# Editing a minibinder against a bacterial BON domain-containing protein

The starting design was a helical minibinder of 77 residues, lying across the strands and adjoining loops of its target, a bacterial BON domain-containing protein.

Target sequence: MMRYQELEETLCRLPTVDAARVVGENGTISEIHILGSPGKAPKQVVRDVQSLAMAQFGLTVDRRVISVVQIENEDLGGGDRPAIVDIVEEPAGSKLTVTVTLAWHDEMITGVASGPSAATTRLRSVGEATVAALEHAIGEDAAVALAALETPTVGTRKVAIAQIVIVTGGEERVLVGSALVGTNEAQAAVRAVLDAVNRLVPSFRR

Starting binder: SRRRRRRLRRRLERIVEKPIKRSGLSDEEVEEIKGLLRFLAFPEVLSPRELYRIRRALKKYLSEKTVARIMRAVRNN

The two are predicted to dock like this:
């Protein structure tokens, strides 16, 4: 009965198969979906799927039920220090929801924050989403909050300045970070938050 | 469930119907988009990394507004 989950897992052992989804009913497979990376022709991937299904499960699978889509599997960036992968701002009525995605040790870390859909609070919401991502990555024994985010002009340049409060093991730390504002204020806000925690990053993650 | 997957798949296909017609994409490119949407109809099995990869792949052919609509539909299901 639930052999399809085992087939899905086995299919992912094929070299260019990153994800597999099998749909079926009463022992009849109606759909197999393959998400993969480039490296083999799609027809060869289909043959590999058919061969594996027969060899390990005794299943004959018609090529017409197999769908293969191949997309790049690019490096995310990020090593010992978080790198920005994406910043998504979604206004909905009076609310703005911000999602910040970071890469750290080749893993994706996501944080979300919501606030008023207003120009005066936009960057604070971006900073809060960034703090949420970091708090998630640090773990259960840490609380991280954005105390302040400002974008003053220093000389002729705007600078994003972030003040972060971190509590670990009952001990409070206040950290400050900054980043020059280029063409994208949201990126600068994220970078300011990351700069604030820069010295602590190696001690929280390997 | 099967019913929820069919409903999401149909919604995603509707979102891209007009953009595809207006874009002048090849049949191969259209099939790549459709293949990605079929996978997005199973959101519970996709990792954040796989969702990111799919979103980037869709941006090769579709506007950011269209991709945002697709991703919102997936999240709200």

Binder helix 2 set L36 against target V69 and I71, and F39 against target A19, H33, I34 and L35. Helix 3 placed Y52 on target L76, V85 and M108, while its arginines paired with acidic target residues. Helices 1 and 4 added further salt bridges. All structures and binding effects here were computed rather than measured, and are best read as plausible estimates.

Each round edited the best design so far, called the parent sequence. Residues belong to the binder unless marked as the target's.

## Round 1: L36Y and R38I

With L36Y and R38I in helix 2, computed binding went down. Tyrosine kept the leucine's partners, target V69 and I71, and isoleucine still met target H33 while adding target R21. However, the following loop loosened: F42 lost target V23 and H33, and V45 lost target R21. The new shapes may have shifted how the helix sat, and neither was kept.

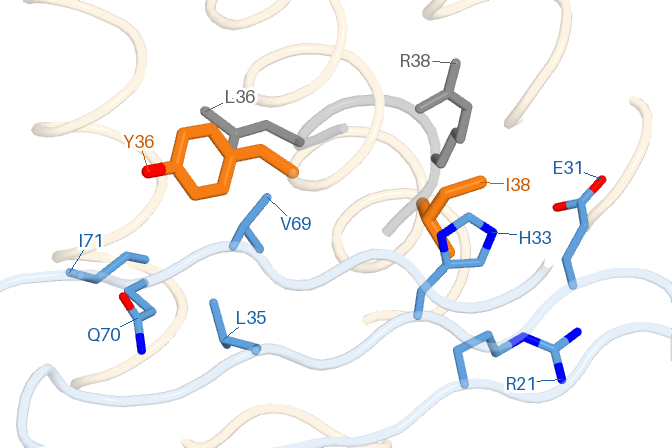
L36Y and R38I near target R21, H33, V69 and I71, with old side chains gray, new ones orange and target residues blue. Only one of the repeated predictions is pictured each time, with dashes for its possible hydrogen bonds; only those that persist from model to model count as bonds in the text.

## Round 2: R2Q and E44R

R2Q and E44R were predicted to be neutral. Glutamine in helix 1 gave up a salt bridge to target E25. Loop position 44, previously without a stable partner, gained one to target E8 but also approached the positive target R21. These effects may have cancelled, and the parent sequence stayed.

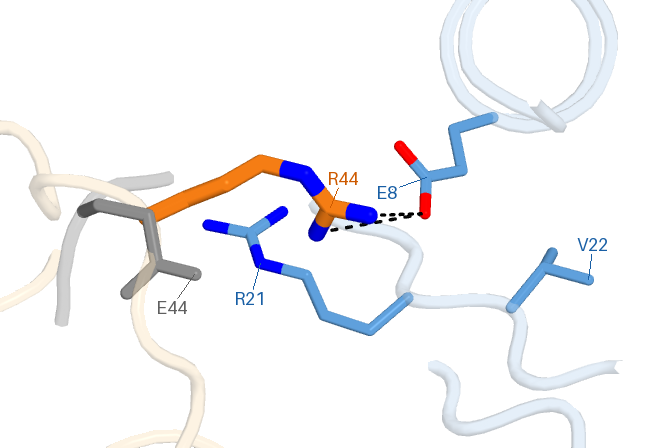
E44R beside target E8, R21 and V22.

## Round 3: R53M and R75L

The variant carrying R53M and R75L ranked lower and was dropped. In helix 3, methionine still lay against target I71 and N73, but could not reproduce the arginine's salt bridge to target D18 or its hydrogen bonds to the backbone of target I71 and E72. In helix 4, leucine lost the bridge to target E90. The missing polar interactions were the likely cost.

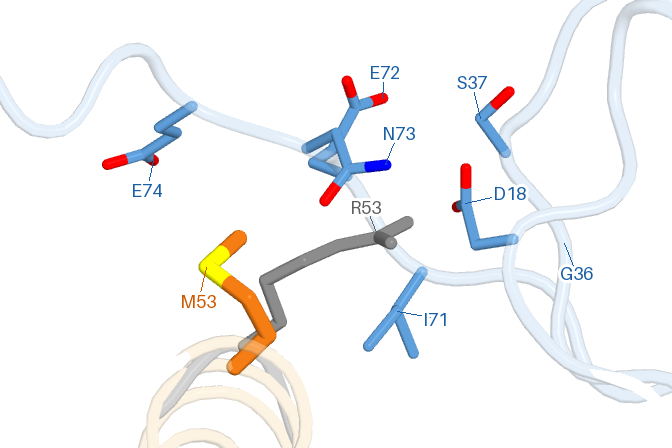
R53M among target D18, I71, E72 and N73.

## Round 4: R38M and F42V

R38M and F42V were predicted to be severely damaging and were discarded. R38 had rested on target H33, and the loop residue F42 on target R21, V23 and H33. The variant could not be placed reliably on the target, so its contacts were unknown. A short, branched valine may have lacked the necessary reach, but either edit could have been responsible.

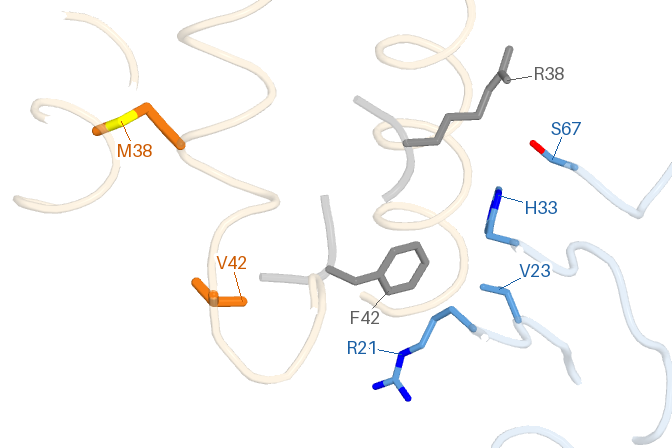
R38M and F42V, laid onto the parent sequence's pose, with target R21, V23, H33 and S67.

## Round 5: P48L and R75N

After P48L and R75N, computed binding was essentially unchanged, and neither edit was retained. Leucine in helix 3 turned a glancing contact with target M108 into fuller packing, while asparagine lost the salt bridge to target E90. That bridge thus seemed dispensable, making R53M the likelier cause of the decline in round 3.

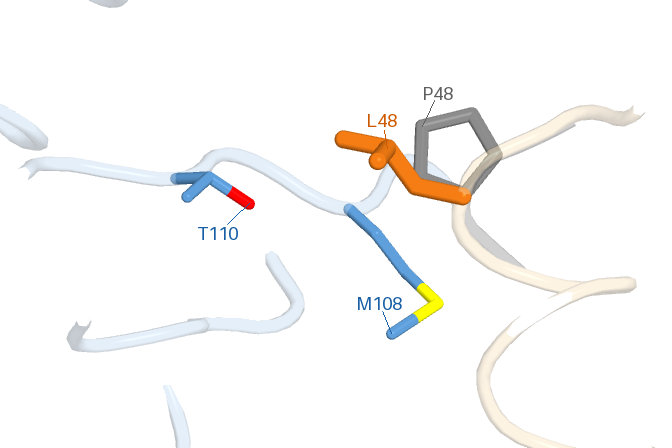
P48L near target M108 and T110.

## Round 6: G35A and R56D

G35A and R56D sent computed binding sharply down, and the parent sequence stood. G35 in helix 2 had grazed target V69, and R56 in helix 3 had paired with target E74. No dependable binding arrangement emerged for the variant. Alanine's methyl group might have crowded a close approach, or aspartate might have repelled the target glutamate; the pair could not separate these explanations.

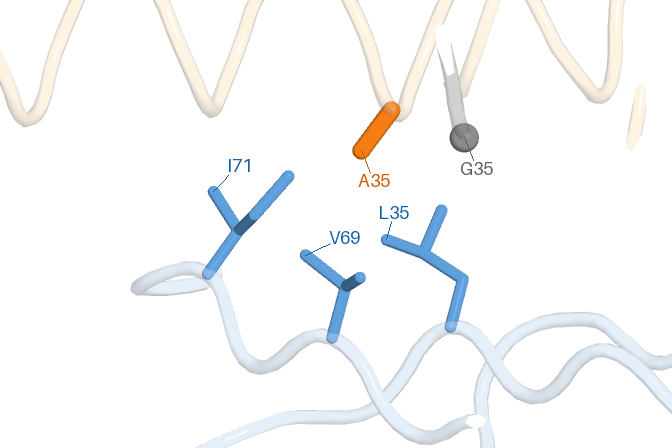
G35A with target L35, V69 and I71.

## Round 7: V45R and E50L

V45R and E50L were predicted to be beneficial, and both entered the parent sequence. In the loop, valine had simply leaned on target R21. Arginine kept that contact despite the like charges, and added a backbone hydrogen bond to it and a salt bridge to target E8.

In helix 3, E50 had held a carboxylate against the nonpolar target L35. Leucine contacted both target L35 and D18, plausibly a better match for a hydrophobic spot bordered by an acid. Elsewhere, R53 gained a hydrogen bond to target N73, and F42 left target H33.

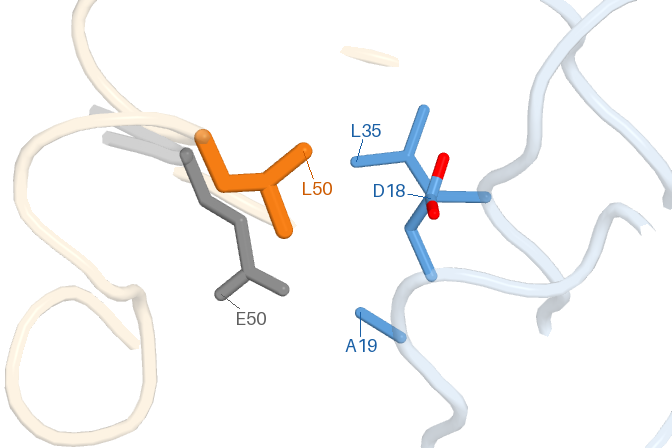
E50L beside target D18, A19 and L35.

## Round 8: R45S and R55Q

R45S and R55Q were predicted to be tolerated, without a gain, and were not adopted. Serine lost the bridge to target E8 and only brushed target R21, while glutamine in helix 3 lost the bridge to target D86. Since the contacts of R45 could apparently be spared, E50L may have mattered more in the previous round.

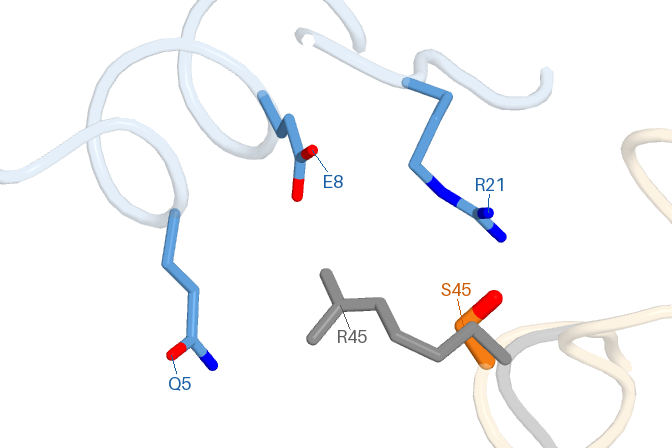
R45S near target Q5, E8 and R21.

## Round 9: F42Q and R56N

With F42Q and R56N, the design ranked level with the parent sequence, which was retained. Glutamine replaced ring packing on target R21 with a hydrogen bond. Asparagine exchanged the salt bridge to target E74 for a hydrogen bond and close contact. Neither an aromatic ring at 42 nor a positive charge at 56 therefore appeared essential.

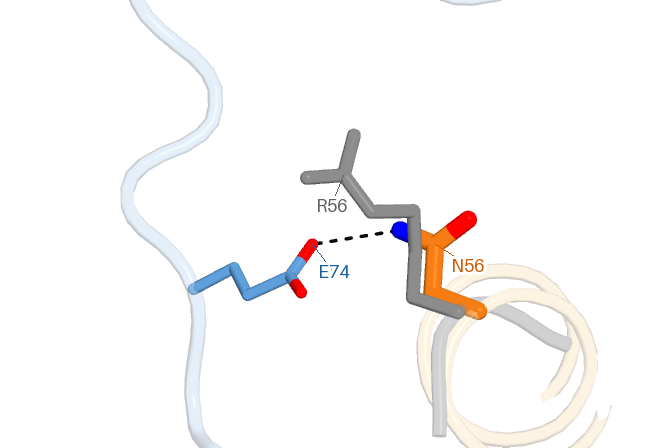
R56N beside target E74.

## Round 10: R2S and L50I

Computed binding held steady after R2S and L50I, and neither was carried forward. Serine let go of target E25, while isoleucine kept target L35 but lost target D18. Among other shifts, the bridge from R45 to target E8 disappeared and one from E44 to target R21 formed. Either aliphatic side chain seemed adequate at position 50.

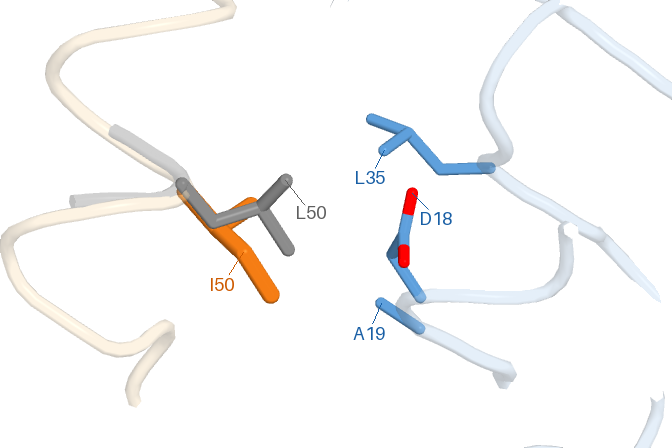
L50I with target D18, A19 and L35.

## Round 11: E32K and R56K

E32K and R56K were predicted to be neutral and were set aside. In helix 2, E32 had only skimmed target V69, Q70 and I71, whereas lysine donated a hydrogen bond to the backbone of target Q70. K56 still touched target E74 but lacked the arginine's salt bridge, perhaps offsetting any gain.

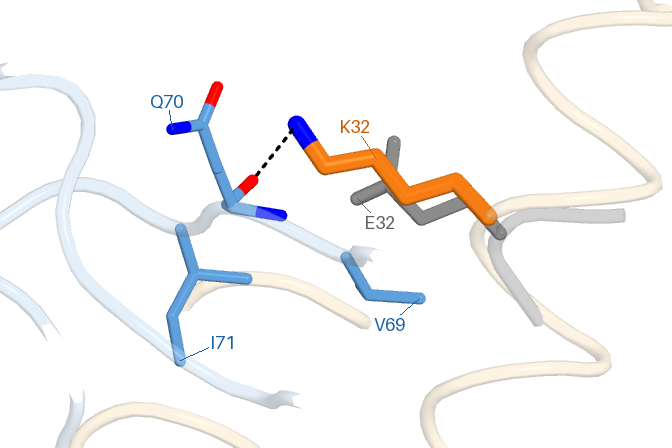
E32K near target V69, Q70 and I71.

## Round 12: E32D and R55E

The pair E32D and R55E ranked about the same, leaving the parent sequence in place. The shorter acid at 32 settled against target V69. Glutamate at 55 turned a salt bridge with target D86 into a meeting of like charges, so this pairing probably contributed little, as round 8 had also suggested.

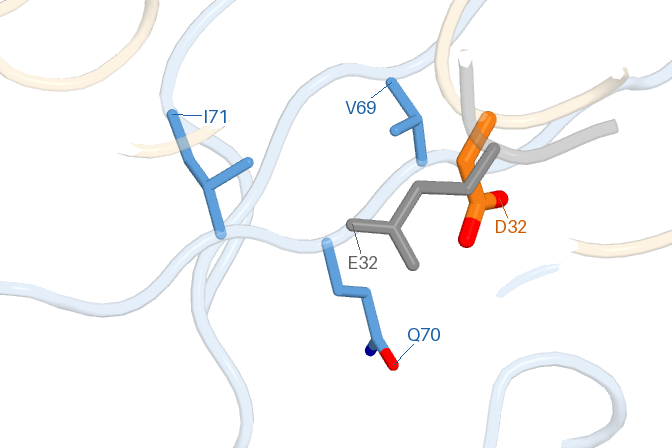
E32D near target V69, Q70 and I71.

## Round 13: R5Y and E32K

With R5Y and E32K, computed binding went up, and both edits joined the parent sequence. R5 in helix 1 had made no lasting contact. Tyrosine lay on target V23 and formed hydrogen bonds with target E31 and H33, a mixed surface suited to a ring tipped with a hydroxyl. K32 merely grazed target V69 and Q70, and had brought no gain in round 11, so tyrosine was the more probable contributor.

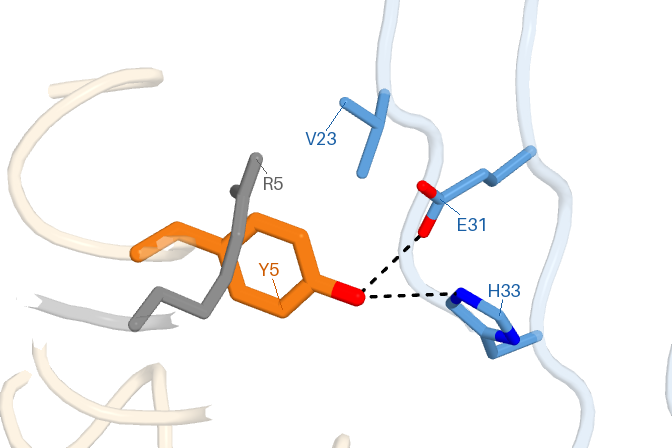
R5Y with target V23, E31 and H33.

## Round 14: F39Y and P48E

F39Y and P48E were predicted to be deleterious and were rejected. Tyrosine made hydrogen bonds to the backbone of target A19, H33, I34 and L35, but lost the phenylalanine's contacts with target A20 and V69. R45 also lost its hold on target R21. E48, like proline, scarcely reached target M108. Accommodating the hydroxyl may have displaced a well-seated ring, although a cost from replacing proline could not be excluded.

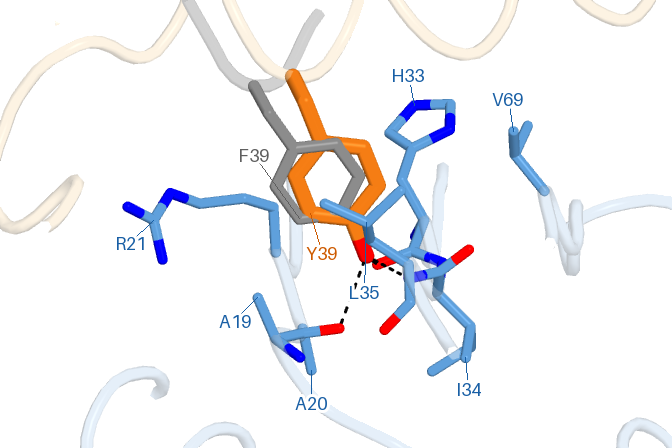
F39Y among target A19, A20, R21, H33, I34, L35 and V69.

## Round 15: L51A and E64D

L51A and E64D left computed binding about where it was, and the parent sequence stayed. These positions, in helices 3 and 4, had no persistent target contact before or after, which probably explained their tolerance.

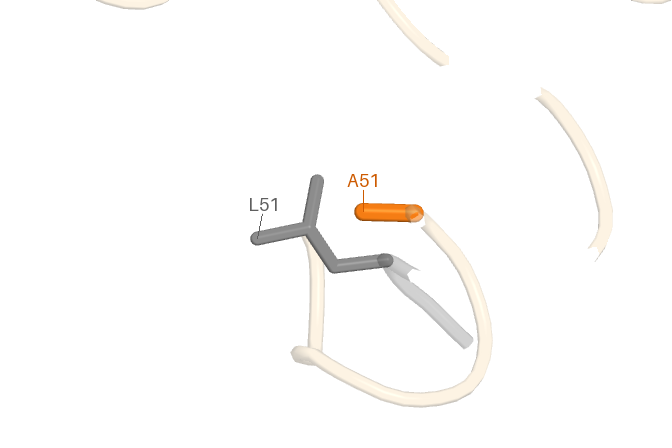
L51A, with no target residue close enough to be drawn.

## Round 16: R11K and R56K

R11K and R56K were predicted to be tolerated but offered no advantage, and were not kept. Position 11 in helix 1 remained without a partner. This time K56 preserved the salt bridge to target E74, as a conservative replacement often does, although R49 slipped off target M108.

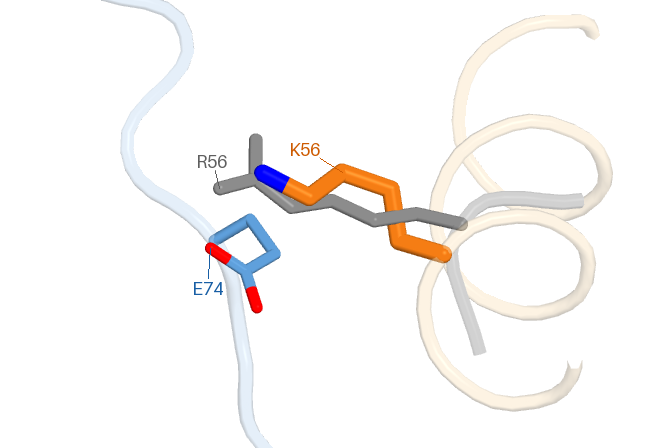
R56K beside target E74.

## The design with R5Y, E32K, V45R and E50L

The best design overall came from round 13. It ranked far higher than the start, and its interface was predicted with confidence.

Final binder: SRRRYRRLRRRLERIVEKPIKRSGLSDEEVEKIKGLLRFLAFPERLSPRLLYRIRRALKKYLSEKTVARIMRAVRNN

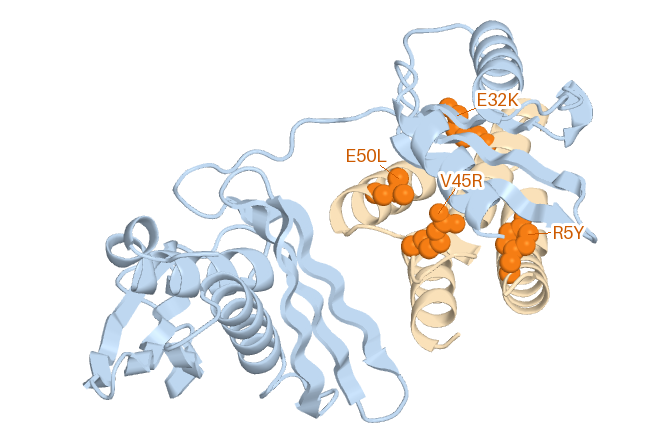
The whole final complex, with the target pale blue, the binder pale orange and the side chains that differ from the start as orange spheres.

## What this target wants from a binder

The predictions favored a nonpolar center: phenylalanine at 39 against the target strands, leucine at 36 on target V69 and I71, and leucine or isoleucine at 50 on target L35. Y52 covered another hydrophobic patch but was never varied. Around this center, they favored tyrosine at 5, combining packing with hydrogen bonds, and arginine at 53, linking target D18 to the target backbone. Because edits came in pairs, these individual preferences remain inferences.

Salt bridges from positions 2, 45, 55, 56 and 75 looked replaceable, and position 42 accepted glutamine. The combinations to avoid, according to the predictions, were above all R38M with F42V and G35A with R56D, followed by those placing tyrosine at 36 or 39 or removing R53. Overall, they favored leaving the contact face of helix 2 from G35 to F39 intact and improving the chemical fit beside it.